# Reading an antibody interface with an HPr phosphocarrier protein

The starting design is an antibody Fv that sits across strand, loop and helix residues of its target, an HPr family phosphocarrier protein from Gilvimarinus. Every structure and binding outcome described here comes from computational prediction, not measurement.

Target: MPQRTVTIVNRKGLHARSAAKLVALGKELPCKVEIHHCDKRADCTSMMALMMLAAGLGTEICVHAEGERAEDALNAVCQLIEAGFDELNEE

Starting design: VH: EVQLVQSGAEVKKPGSSVKVSCKASGGTFRNYVVSWVRQAPGQGLEWMGGIIAIYGTANYAQKFQGRVTITADESTSTAYMELSSLRSEDTAVYYCARKGLKPTSSEPSWGQGTLVTVSS VL: NFMLTQPHSVSESPGKTVTISCTRSSGSIGSNSVYWYQQRPGSAPTTVIYRNNERASGVPDRFSGSIDSSSNSASLTISGLKTEDEADYYCQSYFGTVLNPVFGGGTKLTVL

HC and LC mark the antibody's heavy and light chains, each numbered sequentially.

HC Ile52 and Tyr55 lie against target Leu57, and the tyrosine also meets target Arg11 and hydrogen-bonds to the backbone of target Val9. HC Leu101 covers that valine, HC Pro103 rests on target Glu82, and HC Arg30 bonds to target Asn89. The light chain gathers around target Gly58 and Glu60, while LC Arg51 reaches the backbone of target Thr5.

Each round is compared with the reference, the best design up to that point.

## Round 1: HC Leu101→Lys

HC Leu101→Lys, in CDR-H3, is predicted to destabilize the complex greatly. Leucine gives target Val9 a nonpolar partner, whereas the lysine variant cannot be placed reliably on the target. The cost of burying a charge beside valine is a likely cause. Leucine stays.

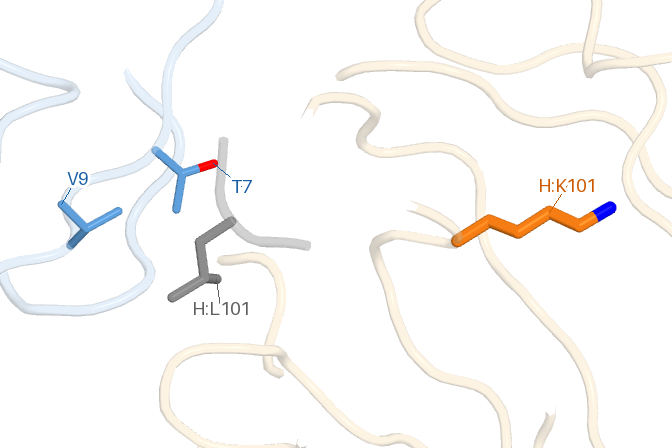
HC Leu101→Lys laid onto the reference pose, with the old side chain gray, the new one orange, and target Thr7 and Val9 blue. Here and below, any dashes link polar atoms that lie close in one sampled model; only those that persist from model to model count as bonds in the text.

## Round 2: HC Lys102→Leu

Predicted stability is essentially unchanged by HC Lys102→Leu, the next position in CDR-H3. Lysine only grazes target Glu82, a helix residue. Leucine settles against it, and HC Tyr55 gains contact with target Asn89. The added contact brings no clear benefit, so the reference keeps lysine.

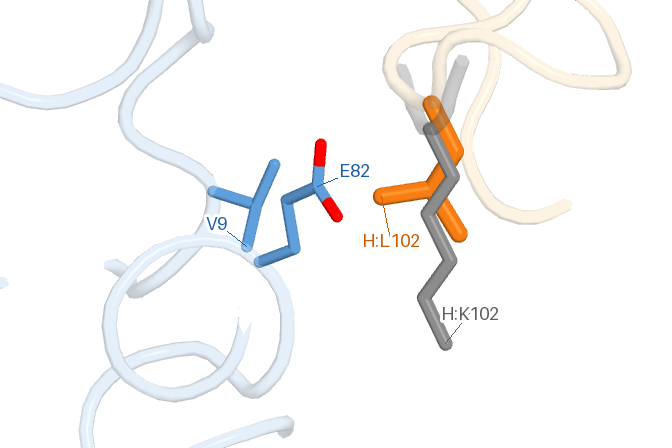
HC Lys102→Leu with target Val9 and Glu82.

## Round 3: LC Asn32→Phe and Val98→Ser

Together, LC Asn32→Phe in CDR-L1 and LC Val98→Ser in CDR-L3 are predicted to destabilize the complex severely. In the reference, the asparagine hydrogen-bonds to target Glu60, and the valine lies against target Gly58, their backbones bonded.

The variant has no dependable placement. Phenylalanine lacks a hydrogen-bonding side chain and serine offers less nonpolar surface, so either could be responsible. Neither is kept.

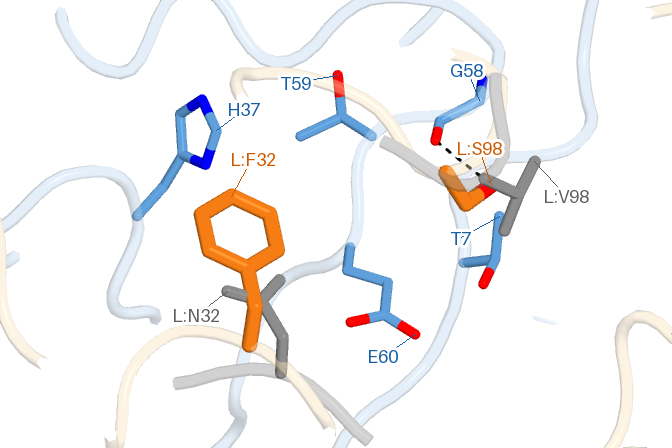
LC Val98→Ser and Asn32→Phe with target Thr7, His37, Gly58, Thr59 and Glu60.

## Round 4: HC Pro103→Thr and LC Tyr94→His

Pairing HC Pro103→Thr in CDR-H3 with LC Tyr94→His in CDR-L3 is predicted to stabilize the complex. Where proline simply rests on target Glu82, threonine hydrogen-bonds to it through both backbone and side chain. Unlike proline, it has a backbone NH and a hydroxyl, both suited to a carboxylate. HC Lys102 also draws closer to that glutamate.

Histidine retains little of the tyrosine's contact with target Glu60, and LC Asn32 and Gly96 lose their bonds to that residue. LC Thr97 trades its bond to target Gly58 for packing. The new Glu82 bonds plausibly explain the gain, but neither change is tested alone. Both enter the reference.

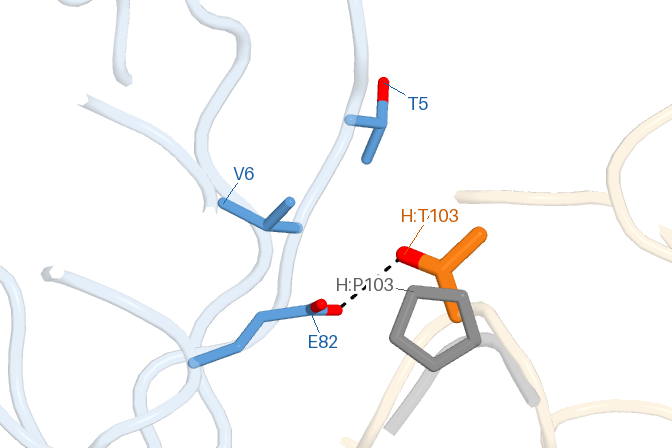
HC Pro103→Thr with target Thr5, Val6 and Glu82.

## Round 5: HC Lys102→Asp

A large destabilization is predicted for HC Lys102→Asp in CDR-H3. The reference lysine lies against target Glu82, while the variant finds no reliable pose. Since neutral leucine is tolerated in round 2, repulsion between carboxylates is a likelier explanation than loss of the positive charge. The change is dropped.

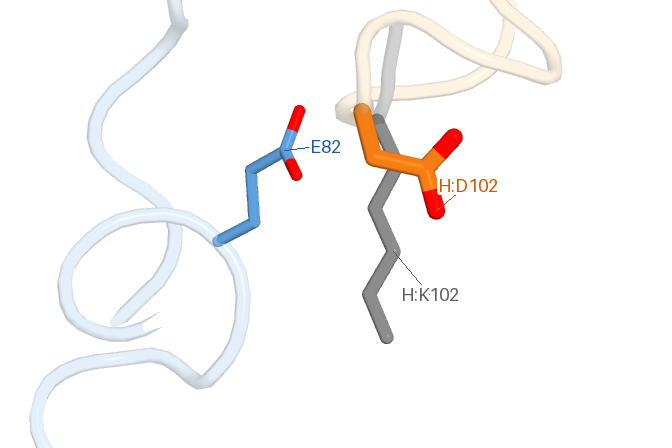
HC Lys102→Asp with target Glu82.

## Round 6: HC Lys102→Ile and Thr103→Tyr

The CDR-H3 changes HC Lys102→Ile and Thr103→Tyr are predicted to destabilize the complex sharply. Isoleucine maintains contact with target Glu82. Tyrosine keeps the backbone bond to it but loses the side-chain bond, leaning instead on target Arg4. LC Arg51 also loses its bond to target Thr5.

Tyrosine's hydroxyl probably sits too far out to replace threonine's, though the branched isoleucine may share the blame. The reference stands.

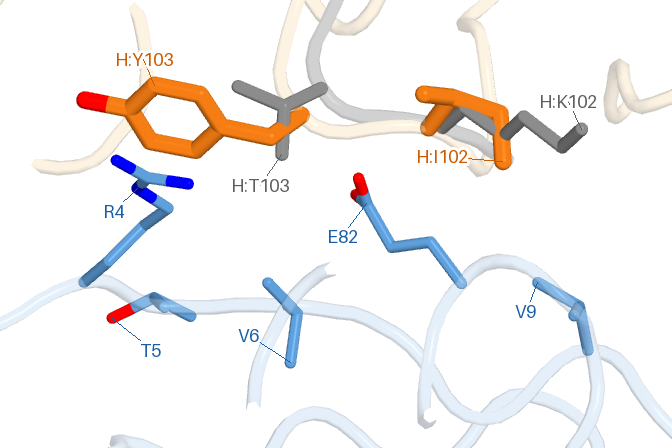
HC Thr103→Tyr and Lys102→Ile with target Arg4, Thr5, Val6, Val9 and Glu82.

## Round 7: LC Arg51→Asp

LC Arg51→Asp, in CDR-L2, is predicted to leave the complex about as stable as before. Arginine's bond to the backbone of target Thr5 disappears, and the short aspartate finds no lasting partner. Meanwhile, LC Asn32 and Gly96 regain their bonds to target Glu60, and LC Thr97 returns from packing to bonding with target Gly58. These shifts may offset the loss. Arginine is retained.

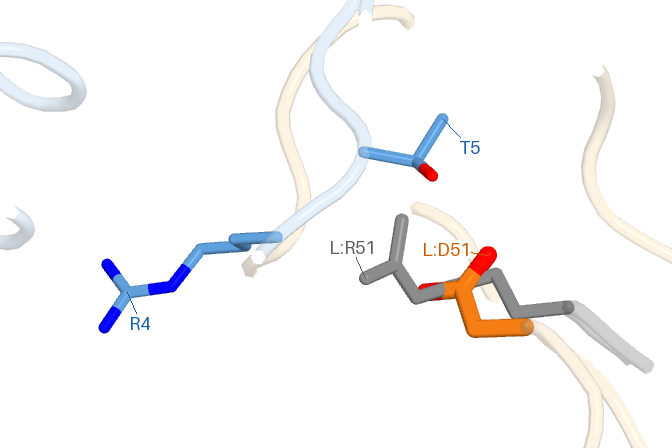
LC Arg51→Asp with target Arg4 and Thr5.

## Round 8: HC Asn31→Tyr

In CDR-H1, HC Asn31→Tyr is predicted to stabilize the complex. Asparagine makes no persistent contact, but tyrosine reaches target Leu88 on a helix, and its ring probably helps by covering that nonpolar side chain. HC Tyr55 also gains packing and a hydrogen bond with target Glu91. The change joins those from round 4 in the reference.

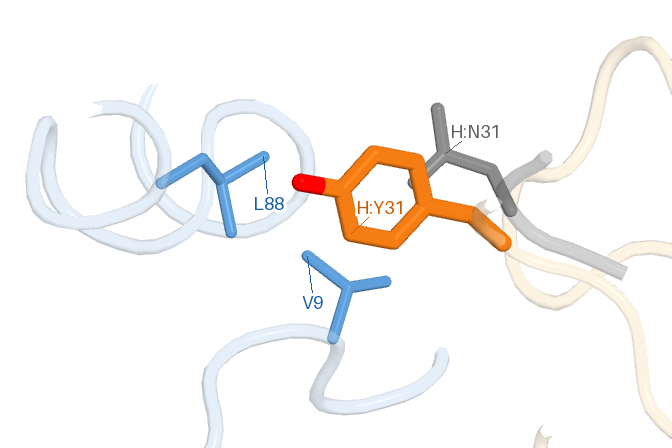
HC Asn31→Tyr with target Val9 and Leu88.

## Round 9: LC His94→Lys

The prediction for LC His94→Lys, in CDR-L3, is a strongly destabilized complex. Histidine only brushes target Glu60. Lysine might seem a natural partner for glutamate, yet the variant cannot be positioned with confidence. The contacts do not explain so large an effect, and histidine stays.

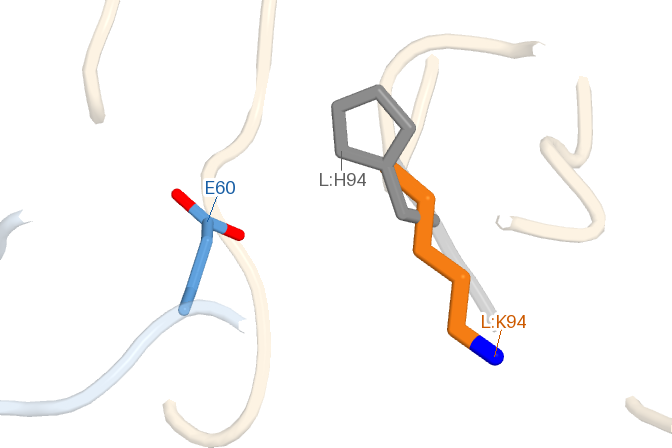
LC His94→Lys laid onto the reference pose, with target Glu60.

## Round 10: LC Arg51→Tyr

LC Arg51→Tyr is predicted to destabilize the complex greatly. The CDR-L2 ring lies against target Thr5 in place of arginine's hydrogen bond, and LC Ser33 loses its backbone bond to target Glu60. Elsewhere, HC Lys99 forms a salt bridge with that glutamate, HC Leu101 meets target Thr7, and LC Ser31 meets target Cys38.

Aspartate gives up the Thr5 bond at no clear cost, so the trouble may be the bulky ring shifting the interface. The change is discarded.

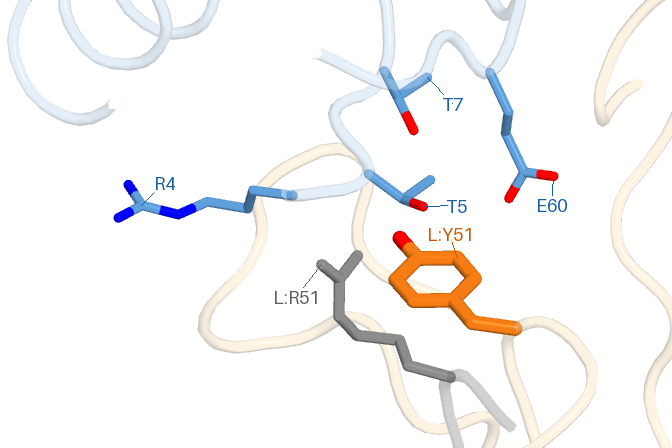
LC Arg51→Tyr with target Arg4, Thr5, Thr7 and Glu60.

## Round 11: HC Tyr31→Lys and Thr103→Val

Combining HC Tyr31→Lys in CDR-H1 with HC Thr103→Val in CDR-H3 is predicted to destabilize the complex severely. Lysine still reaches target Leu88, but offers no broad ring. Valine resembles threonine without the hydroxyl: it keeps the backbone bond to target Glu82, while its side chain merely rests there. HC Tyr55 also loses its bond to target Glu91. The two changes cannot be weighed separately, and neither carries forward.

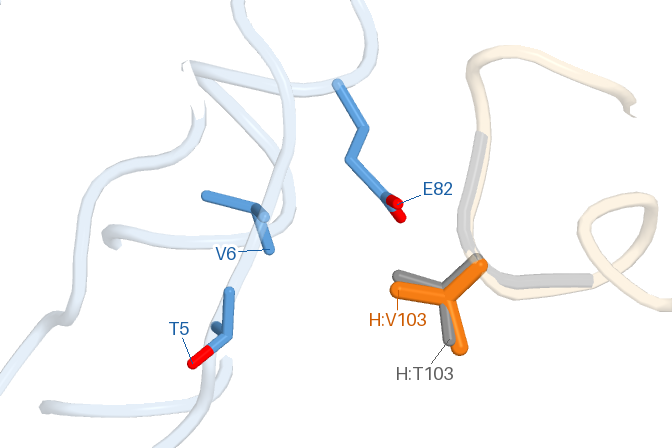
HC Thr103→Val with target Thr5, Val6 and Glu82.

## Round 12: HC Ile52→Leu

HC Ile52→Leu, in CDR-H2, is predicted to destabilize the complex. Both isomers contact target Leu57 in a loop, but with leucine, HC Tyr55 no longer lies against target Glu91. Isoleucine's branching may help position the nearby tyrosine, and it remains in the reference.

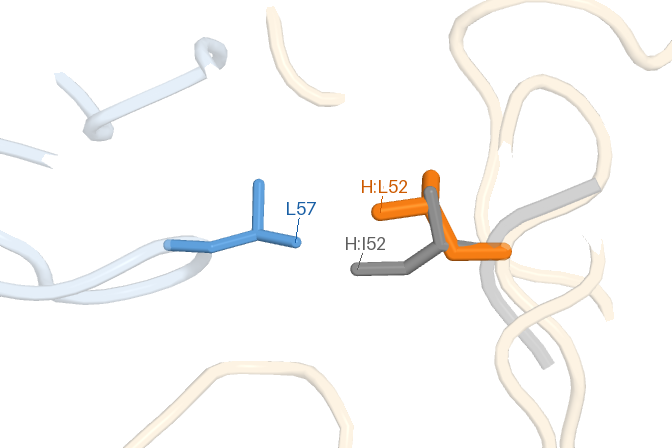
HC Ile52→Leu with target Leu57.

## Round 13: HC Tyr55→Asn

Destabilization is predicted for HC Tyr55→Asn in CDR-H2. Tyrosine spans target loop residues Asn10, Arg11, Leu57 and Glu91, hydrogen-bonding to the last and to the backbone of target Val9. Asparagine only skims target Arg11 and Leu57, and seems too small to fill this space.

HC Arg30 also ends up near the like-charged target Arg11. New bonds from LC Asn32 and His94 to target Glu60 evidently fail to compensate, so tyrosine stays.

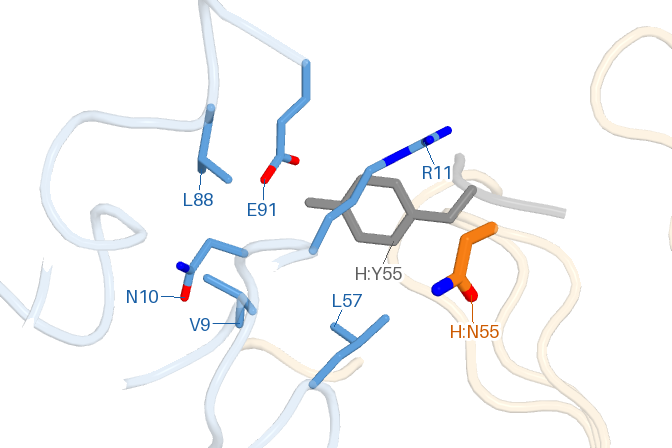
HC Tyr55→Asn with target Val9, Asn10, Arg11, Leu57, Leu88 and Glu91.

## Round 14: LC Ser33→Arg and Thr97→Ile

LC Ser33→Arg in CDR-L1 and LC Thr97→Ile in CDR-L3 are jointly predicted to destabilize the complex sharply. Arginine keeps serine's backbone bond to target Glu60, replaces its side-chain bond with a salt bridge, and bonds to target Thr7. Isoleucine extends threonine's contact from target Gly58 to Thr59. LC Asn32 and Val98 also gain contact with target Glu60.

However, HC Leu101 leaves target Val9, HC Thr103 loses its backbone bond to target Glu82, and LC Arg51 loses its bond to target Thr5. The larger side chains may improve local contact at the expense of the overall fit. Both are dropped.

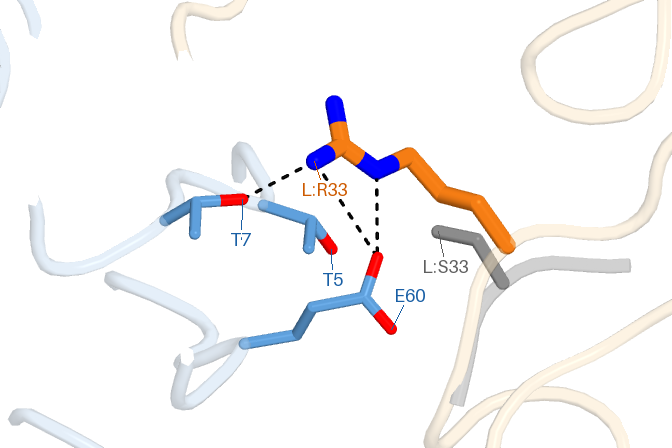
LC Ser33→Arg with target Thr5, Thr7 and Glu60.

## Round 15: HC Lys102→Leu and Thr103→Tyr

In CDR-H3, HC Lys102→Leu with Thr103→Tyr is predicted to destabilize the complex. Lysine in this reference only grazes target Val9, Glu82 and Leu88, whereas leucine sits against the glutamate. Tyrosine again meets target Arg4 and keeps only the backbone bond to target Glu82. HC Tyr55 loses target Glu91, and LC Arg51 loses its bond to target Thr5.

Leucine alone is neutral in round 2, which points to tyrosine as the cause, although that comparison uses an earlier reference. Neither change is kept.

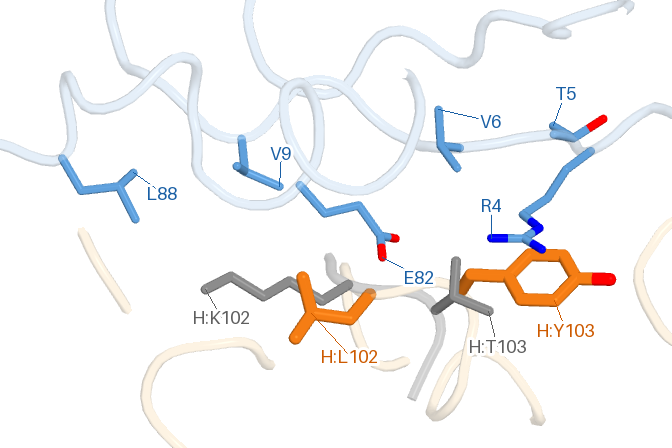
HC Thr103→Tyr and Lys102→Leu with target Arg4, Thr5, Val6, Val9, Glu82 and Leu88.

## The resulting design

The best design is the reference from round 8, carrying HC Asn31→Tyr, HC Pro103→Thr and LC Tyr94→His. It is predicted to form a far more stable complex than the starting design, with a confidently modelled interface.

Final design: VH: EVQLVQSGAEVKKPGSSVKVSCKASGGTFRYYVVSWVRQAPGQGLEWMGGIIAIYGTANYAQKFQGRVTITADESTSTAYMELSSLRSEDTAVYYCARKGLKTTSSEPSWGQGTLVTVSS VL: NFMLTQPHSVSESPGKTVTISCTRSSGSIGSNSVYWYQQRPGSAPTTVIYRNNERASGVPDRFSGSIDSSSNSASLTISGLKTEDEADYYCQSHFGTVLNPVFGGGTKLTVL

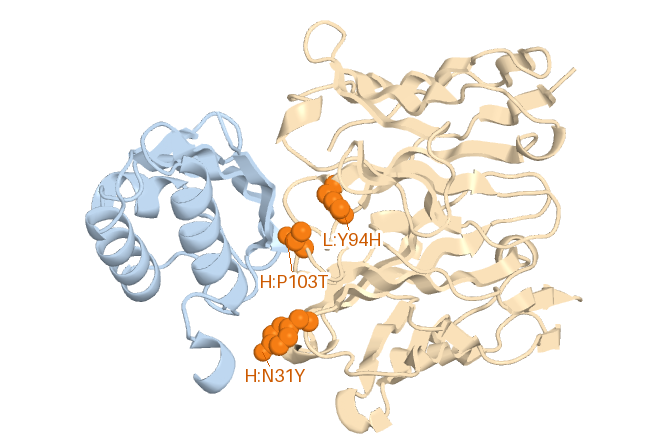
The final complex, with the target pale blue, the binder pale orange, and side chains that differ from the start as orange spheres.

## What this target wants from a binder

On the heavy chain, the predictions favor nonpolar or aromatic cover for the target's hydrophobic residues: HC Leu101 on target Val9, HC Ile52 on target Leu57, and HC Tyr31 on target Leu88. They also favor a large, hydrogen-bonding ring at HC 55 and, judging from paired changes, a small hydroxyl-bearing residue at HC 103 facing target Glu82.

On the light chain, the favored design holds target Glu60 with the small, polar LC Ser33, and target Gly58 with the compact LC Thr97 and Val98. LC 51 tolerates arginine or aspartate, much as HC 102 tolerates lysine or leucine.

The predictions argue against lysine at HC 101 or LC 94, an acid at HC 102, and tyrosine at LC 51 or, probably, HC 103. They reward added contact only when the rest of the interface still fits.